Researcher: We have a putative bacterial metallo-hydrolase and a 76-residue minibinder.

Target: MILDGFSVGSIDANCFIVGCEETKEAVVIDPGAEGGRILKRIASLGLKVKYIILTHGHIDHIGALDEVQRGTGAKVLIHAEDAGMLTDAGKNLSTYVGPAAKMRAPDQLLKDGDIVKFGKETMEVIHTPGHTKGGISLKCGPDVIFSGDTLFAGSVGRSDFPGGSHTQLIESIKKKLLQFPPETNVYPGHGPATTIGMEKRYNPFLIF

Starting design: MRRVKDLEDLARAFRKQALRRMTSYFGFSLESPDDLTIEALDRLLRLVKGDPAAVEFFSAMKKAFEILLRMLEEEQ

This is the structural model for those sequences.
Amino acid sequence: MILDGFSVGSIDANCFIVGCEETKEAVVIDPGAEGGRILKRIASLGLKVKYIILTHGHIDHIGALDEVQRGTGAKVLIHAEDAGMLTDAGKNLSTYVGPAAKMRAPDQLLKDGDIVKFGKETMEVIHTPGHTKGGISLKCGPDVIFSGDTLFAGSVGRSDFPGGSHTQLIESIKKKLLQFPPETNVYPGHGPATTIGMEKRYNPFLIF
Amino acid sequence: MRRVKDLEDLARAFRKQALRRMTSYFGFSLESPDDLTIEALDRLLRLVKGDPAAVEFFSAMKKAFEILLRMLEEEQ
Repeated sequence: MILDGFSVGSIDANCFIVGCEETKEAVVIDPGAEGGRILKRIASLGLKVKYIILTHGHIDHIGALDEVQRGTGAKVLIHAEDAGMLTDAGKNLSTYVGPAAKMRAPDQLLKDGDIVKFGKETMEVIHTPGHTKGGISLKCGPDVIFSGDTLFAGSVGRSDFPGGSHTQLIESIKKKLLQFPPETNVYPGHGPATTIGMEKRYNPFLIF
Repeated sequence: MRRVKDLEDLARAFRKQALRRMTSYFGFSLESPDDLTIEALDRLLRLVKGDPAAVEFFSAMKKAFEILLRMLEEEQ
């Protein structure tokens, strides 16, 4: 499995490129900004992006959506509960960080338990609401989770934006993410990678 | 071992993120992450008193910070 991750934009949102080594089919997760850089990275890896998957609909994760979609021809996937955020500048919070921004509509709506296939790789959609209503995490292979803005190294997502709930967020993490093996790698929407084991033991939002 | 260093790094990251969250909500923040204290968070909670979602979130942030400070003390 090819996995390339880097931070983009002024808020340092993580973008991930995940590819099947055999087929070169790939997914882009959260093209938040710097679309030209993302496209150049895809090309240098020799990948054919089939899907753009959005962990949630906030502007720092979707800001380069249209540019990356045009450059790849990929289908855009988001959870049904966040779909309206792509086309609504108030809901995606672009008005809080700059000019109002409106992105394209999604091609396909995701639900909990959906499987996205690219080459010989799969991602399982895990509905983890609380940061947004349609926030998702993506389980890939035996030991990788992309947590979006649900679980961070030593922290959790904000829940004070519209559609947020701290109680719901903590429930999502404890019931759906902390049940994975301790060695499971977590790649969050912001900040460094971590593991389920590290967060179970040391995360101050979770250990009480 | 590196347990104390890992917790210190965690505390530094927590403080920076807390200031970013304050700036996002209030339009202002503390001058330095090192100025974050439980007393500062108590004052913050009074400022968000009329916003139930913000009270819930910032209360959770205060509780998490108290736990993190206790963890650091226990590892010293």

How does the binder sit?

Modeller: Every structure and outcome here is a computer prediction, not a binding measurement. The binder rests on its helices 1 and 3. In helix 1, L10 and F14 meet the target's G154 and F205, while Q17, R21 and S24 hydrogen-bond to its S155–R158 loop. Helix 3 runs from the target's D160 and H166 to its largely hydrophobic Y202–F208 stretch.

Researcher: The first trial mutates the binder's F14->E. What does that do to the interaction?

Modeller: It is predicted to loosen it. F14 lies against the target's F205, and with glutamate the binder cannot be placed reliably. A charge is probably a poor substitute for an aromatic partner.

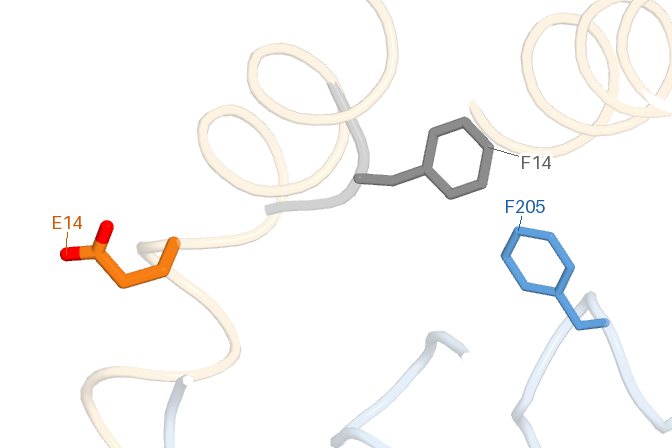
F14->E laid onto the earlier pose by the target's F205, with the old side chain gray, the new one orange and target residues blue. Here and below, any dashes link polar atoms that lie close in one sampled model; some don't hold up in repeat predictions, and the text doesn't count them.

Researcher: Does L68->D strengthen or weaken the complex?

Modeller: It weakens the modelled complex. L68, in helix 3, only grazes the target's P204, yet aspartate leaves the pose uncertain. It may be unwelcome by this nonpolar patch, or may unsettle the helix.

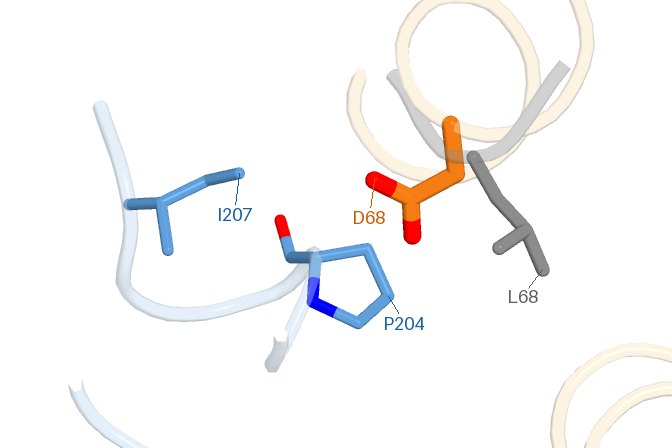
L68->D laid onto the earlier pose, with the target's P204 and I207.

Researcher: Is Y25->S a worse binder than the working design?

Modeller: Yes, it is predicted to be worse. Y25, in helix 1, brushes the target's R158 and D160, and serine gives no dependable pose. The ring may matter more than such light contact suggests.

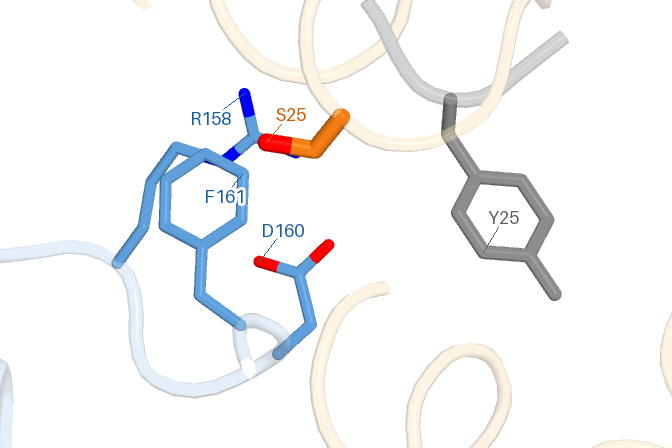
Y25->S laid onto the earlier pose, with the target's R158, D160 and F161.

Researcher: Y25->Q would impair recognition of the target. True?

Modeller: True, in the prediction. Glutamine reaches further than serine and can hydrogen-bond, but the placement is again uncertain. Polarity alone seems not to replace tyrosine.

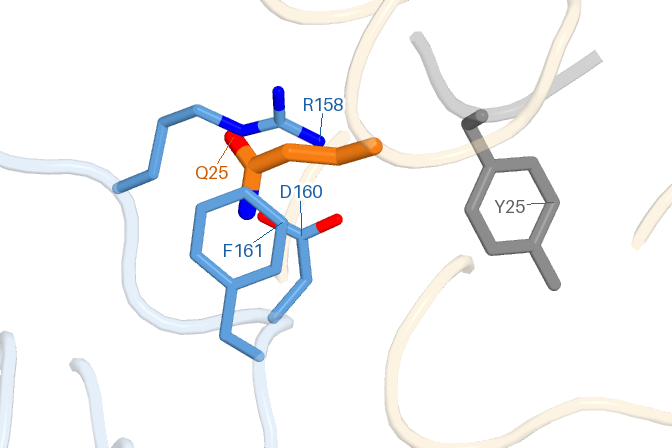
Y25->Q laid onto the earlier pose, with the target's R158, D160 and F161.

Researcher: What does A53->F do to the interaction?

Modeller: The computed interaction loosens. A53, in helix 3, just reaches the target's D160, and phenylalanine yields no trustworthy pose. A rigid ring may fit badly against that loop.

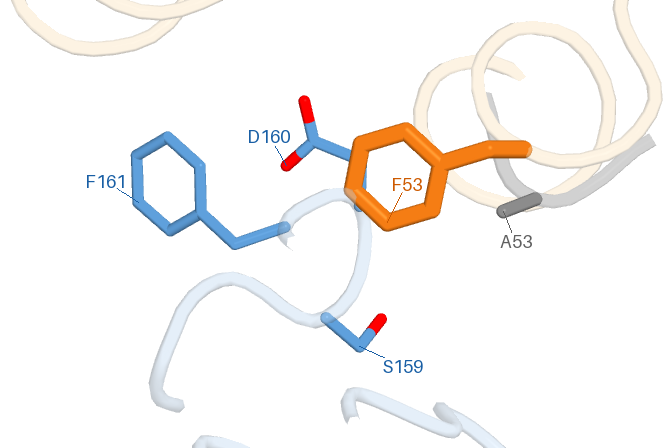
A53->F laid onto the earlier pose, with the target's S159, D160 and F161.

Researcher: Does K5->E strengthen or weaken the complex?

Modeller: It greatly strengthens the predicted complex and joins the working design. Neither lysine nor glutamate in this N-terminal loop keeps a steady target contact. The binder's A53 now settles against the target's D160, but that hardly explains so large a gain.

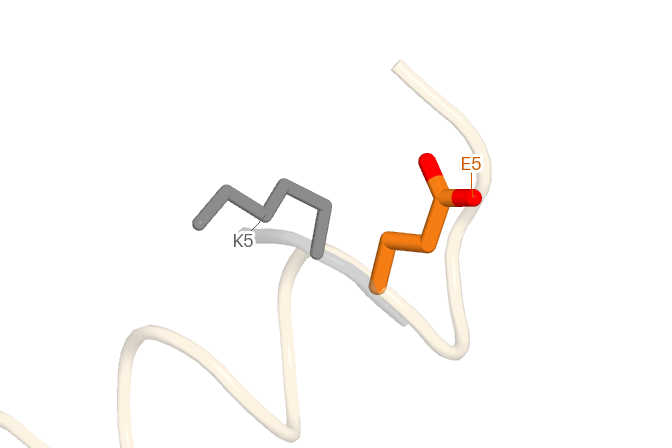
K5->E, with no target residue close enough to be drawn.

Researcher: Is S24->Q worse than this working design?

Modeller: Yes, predicted binding is far worse. Serine and glutamine both hydrogen-bond to the target's R158, so the contacts don't explain the drop. Perhaps the site suits a smaller side chain.

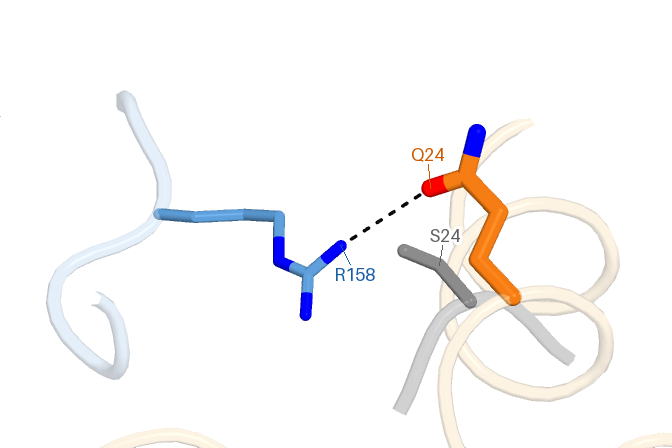
S24->Q with the target's R158.

Researcher: A53->E would impair recognition. True?

Modeller: True, and severely in the model. Alanine sits against the target's D160, while glutamate leaves no reliable pose. Repulsion between two carboxylates is a likely cause.

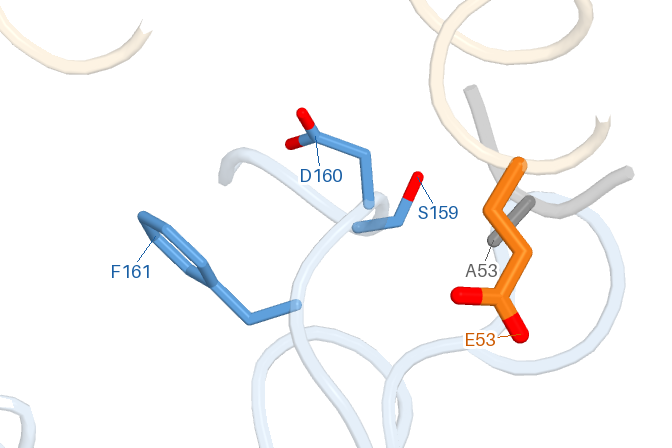
A53->E with the target's S159, D160 and F161.

Researcher: What does L10->A do to the interaction?

Modeller: It is expected to loosen it greatly. L10 now touches both G154 and Y202 on the target, and with alanine the pose becomes doubtful. A methyl group is probably too short to span them.

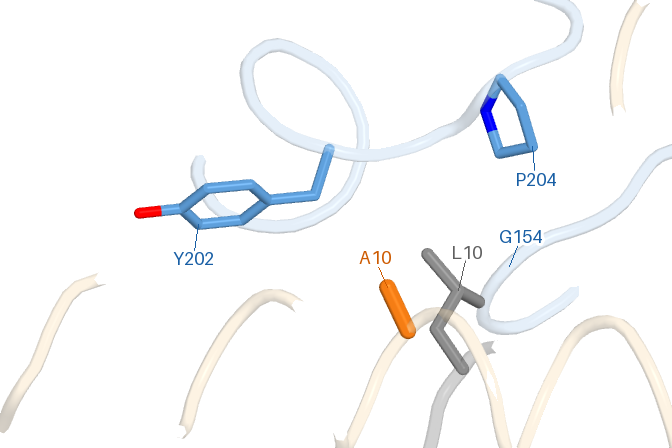
L10->A with the target's G154, Y202 and P204.

Researcher: Does Y25->H strengthen or weaken the complex?

Modeller: It sharply weakens the modelled complex. Tyrosine's light touch on the target's R158 and D160 gives way to an uncertain placement. Histidine keeps a ring, so tyrosine's size or the reach of its hydroxyl may be what counts.

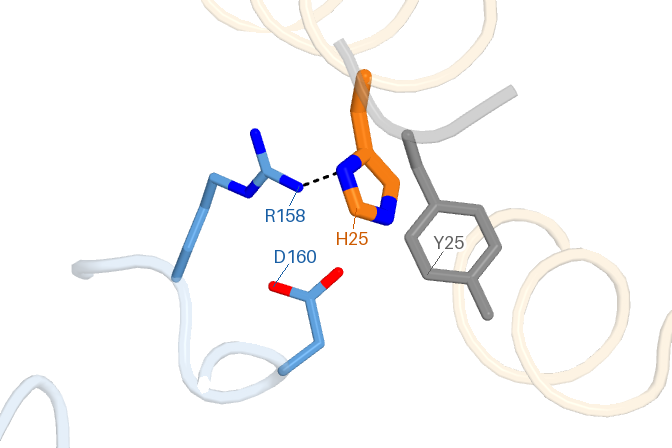
Y25->H with the target's R158 and D160.

Researcher: Is F57->L worse than the working design?

Modeller: Yes, far worse by prediction. F57, in helix 3, lies against the target's R158 and D160, and leucine gives no settled pose. Its shorter, branched side chain may cover them poorly.

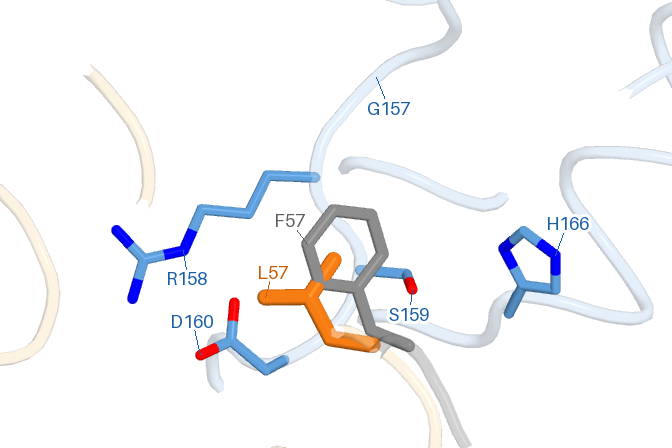
F57->L with the target's G157–D160 and H166.

Researcher: S24->D would impair recognition. True?

Modeller: True, predicted recognition falls steeply. The hydrogen bond to the target's R158 becomes a salt bridge, but the binder's L10 loses the target's Y202. Like glutamine, aspartate is bigger than serine and may disturb the fit, despite the attractive charge pair.

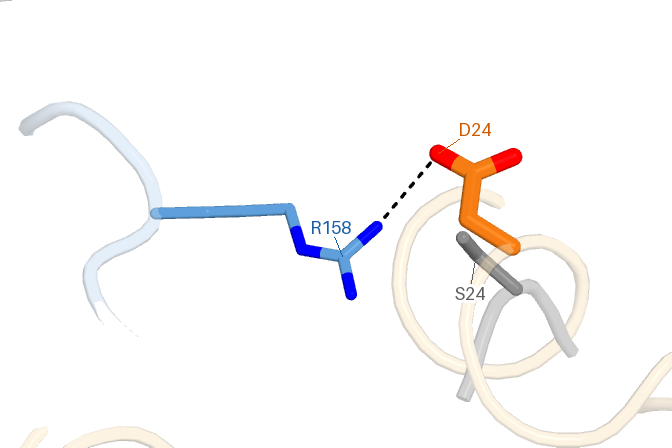
S24->D with the target's R158.

Researcher: What does D6->S do to the interaction?

Modeller: It greatly tightens the predicted interaction and joins K5->E in the working design. Aspartate has no steady target contact, and serine only skims the target's M198, but the pose shifts. The binder's M1 gains the target's N14, F16 and A193, while its Q17, S24 and E56 lose hydrogen bonds to the target's S155, R158 and H166 backbone. Removing the charge may let the N-terminal loop lie against the target, outweighing those losses.

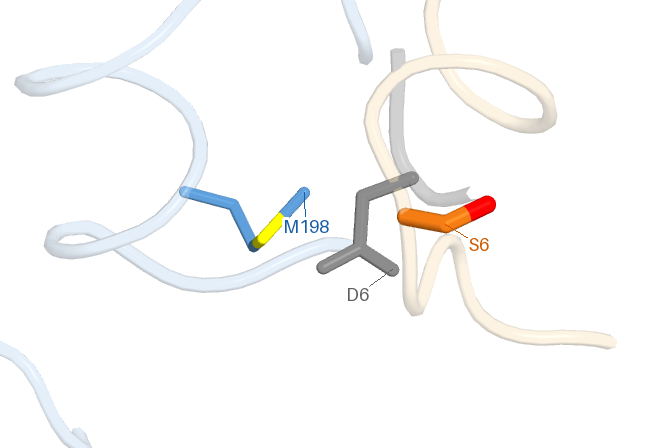
D6->S by the target's M198, with the old binder laid onto the new pose.

Researcher: Does R3->K strengthen or weaken the complex?

Modeller: Neither, in the model, so R3 stays. Both residues hydrogen-bond to the target's N185 and touch its A193. Lysine adds the target's T194, and the binder's I67 gains the target's I207, without clear benefit. Either long, basic side chain seems to serve.

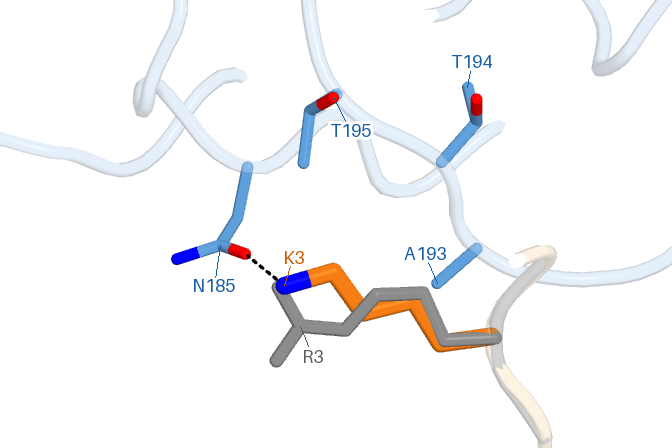
R3->K with the target's N185 and A193–T195.

Researcher: Is M71->F worse than the working design?

Modeller: No, it is predicted to be equivalent, and M71 stays. Both meet the target's Y202 and I207, which appear to accept either large hydrophobe. The binder's R3 gains a hydrogen bond to the target's Y187, and its K63 and I67 reach the target's F208, to no net advantage.

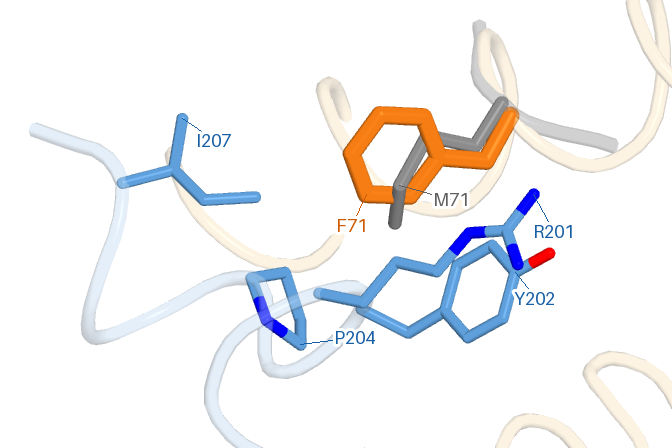
M71->F with the target's R201, Y202, P204 and I207.

Researcher: F57->M would impair recognition. True?

Modeller: Not true; predicted recognition stays steady, and F57 is kept. Phenylalanine now touches the target's R158, while methionine reaches D160 too. The binder's Q17 and S24 gain hydrogen bonds to the target's H190 backbone and R158, as its R21 and Y25 lose theirs to the target's S155 and D160. Methionine's flexible length may supply what leucine lacks, though leucine was tested before the pose shift.

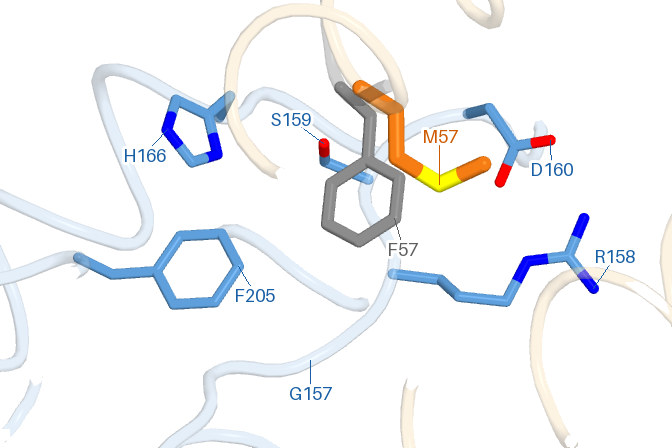
F57->M with the target's G157–D160, H166 and F205.

Researcher: What does A53->L do to the interaction?

Modeller: Nothing notable; the computed interaction holds, and A53 stays. Leucine meets the target's D160 as alanine does, and the binder's S24 regains its hydrogen bond to the target's R158. So some bulk fits here, at least in the shifted pose, where phenylalanine and glutamate are untested.

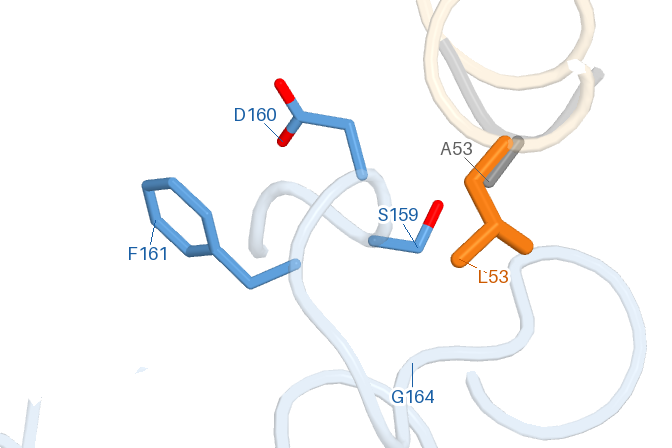
A53->L with the target's S159, D160, F161 and G164.

Researcher: Which design is best overall?

Modeller: K5->E/D6->S, which is predicted to bind far better than the start, with a confidently modelled interface.

Final design: MRRVESLEDLARAFRKQALRRMTSYFGFSLESPDDLTIEALDRLLRLVKGDPAAVEFFSAMKKAFEILLRMLEEEQ

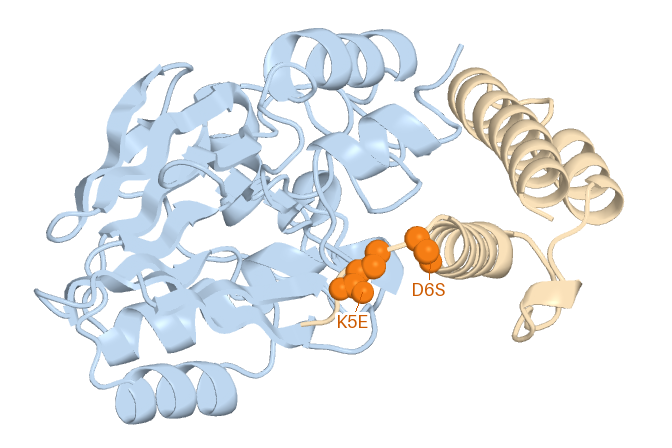
The final complex, target pale blue and binder pale orange, with side chains that differ from the start as orange spheres.

Researcher: What does this target want from a binder?

Modeller: The predictions favor hydrophobic cover for the target's Y202, P204, F205 and I207, supplied by the binder's L10, F14, L68 and methionine or phenylalanine at 71, with help from L7, M61, A64 and I67. Facing the target's R158 and D160, they favor serine at binder position 24, tyrosine at 25, alanine or leucine at 53, and phenylalanine or methionine at 57. The binder's R20 forms a salt bridge with the target's D12, and its R21 hydrogen-bonds to the target's S155 and V156, though neither position is tested.

At the binder's N-terminus they favor E5, S6 and arginine or lysine at 3, with residues 2 and 4 making backbone hydrogen bonds to the target's A193. Both gains come from this loop, at positions with little direct contact.

They disfavor acids at binder positions 14, 24, 53 and 68, glutamine at 24, smaller residues at 10 and 25, and, at least in the earlier pose, phenylalanine at 53 and leucine at 57. An extra contact, even a salt bridge, does not guarantee better predicted binding.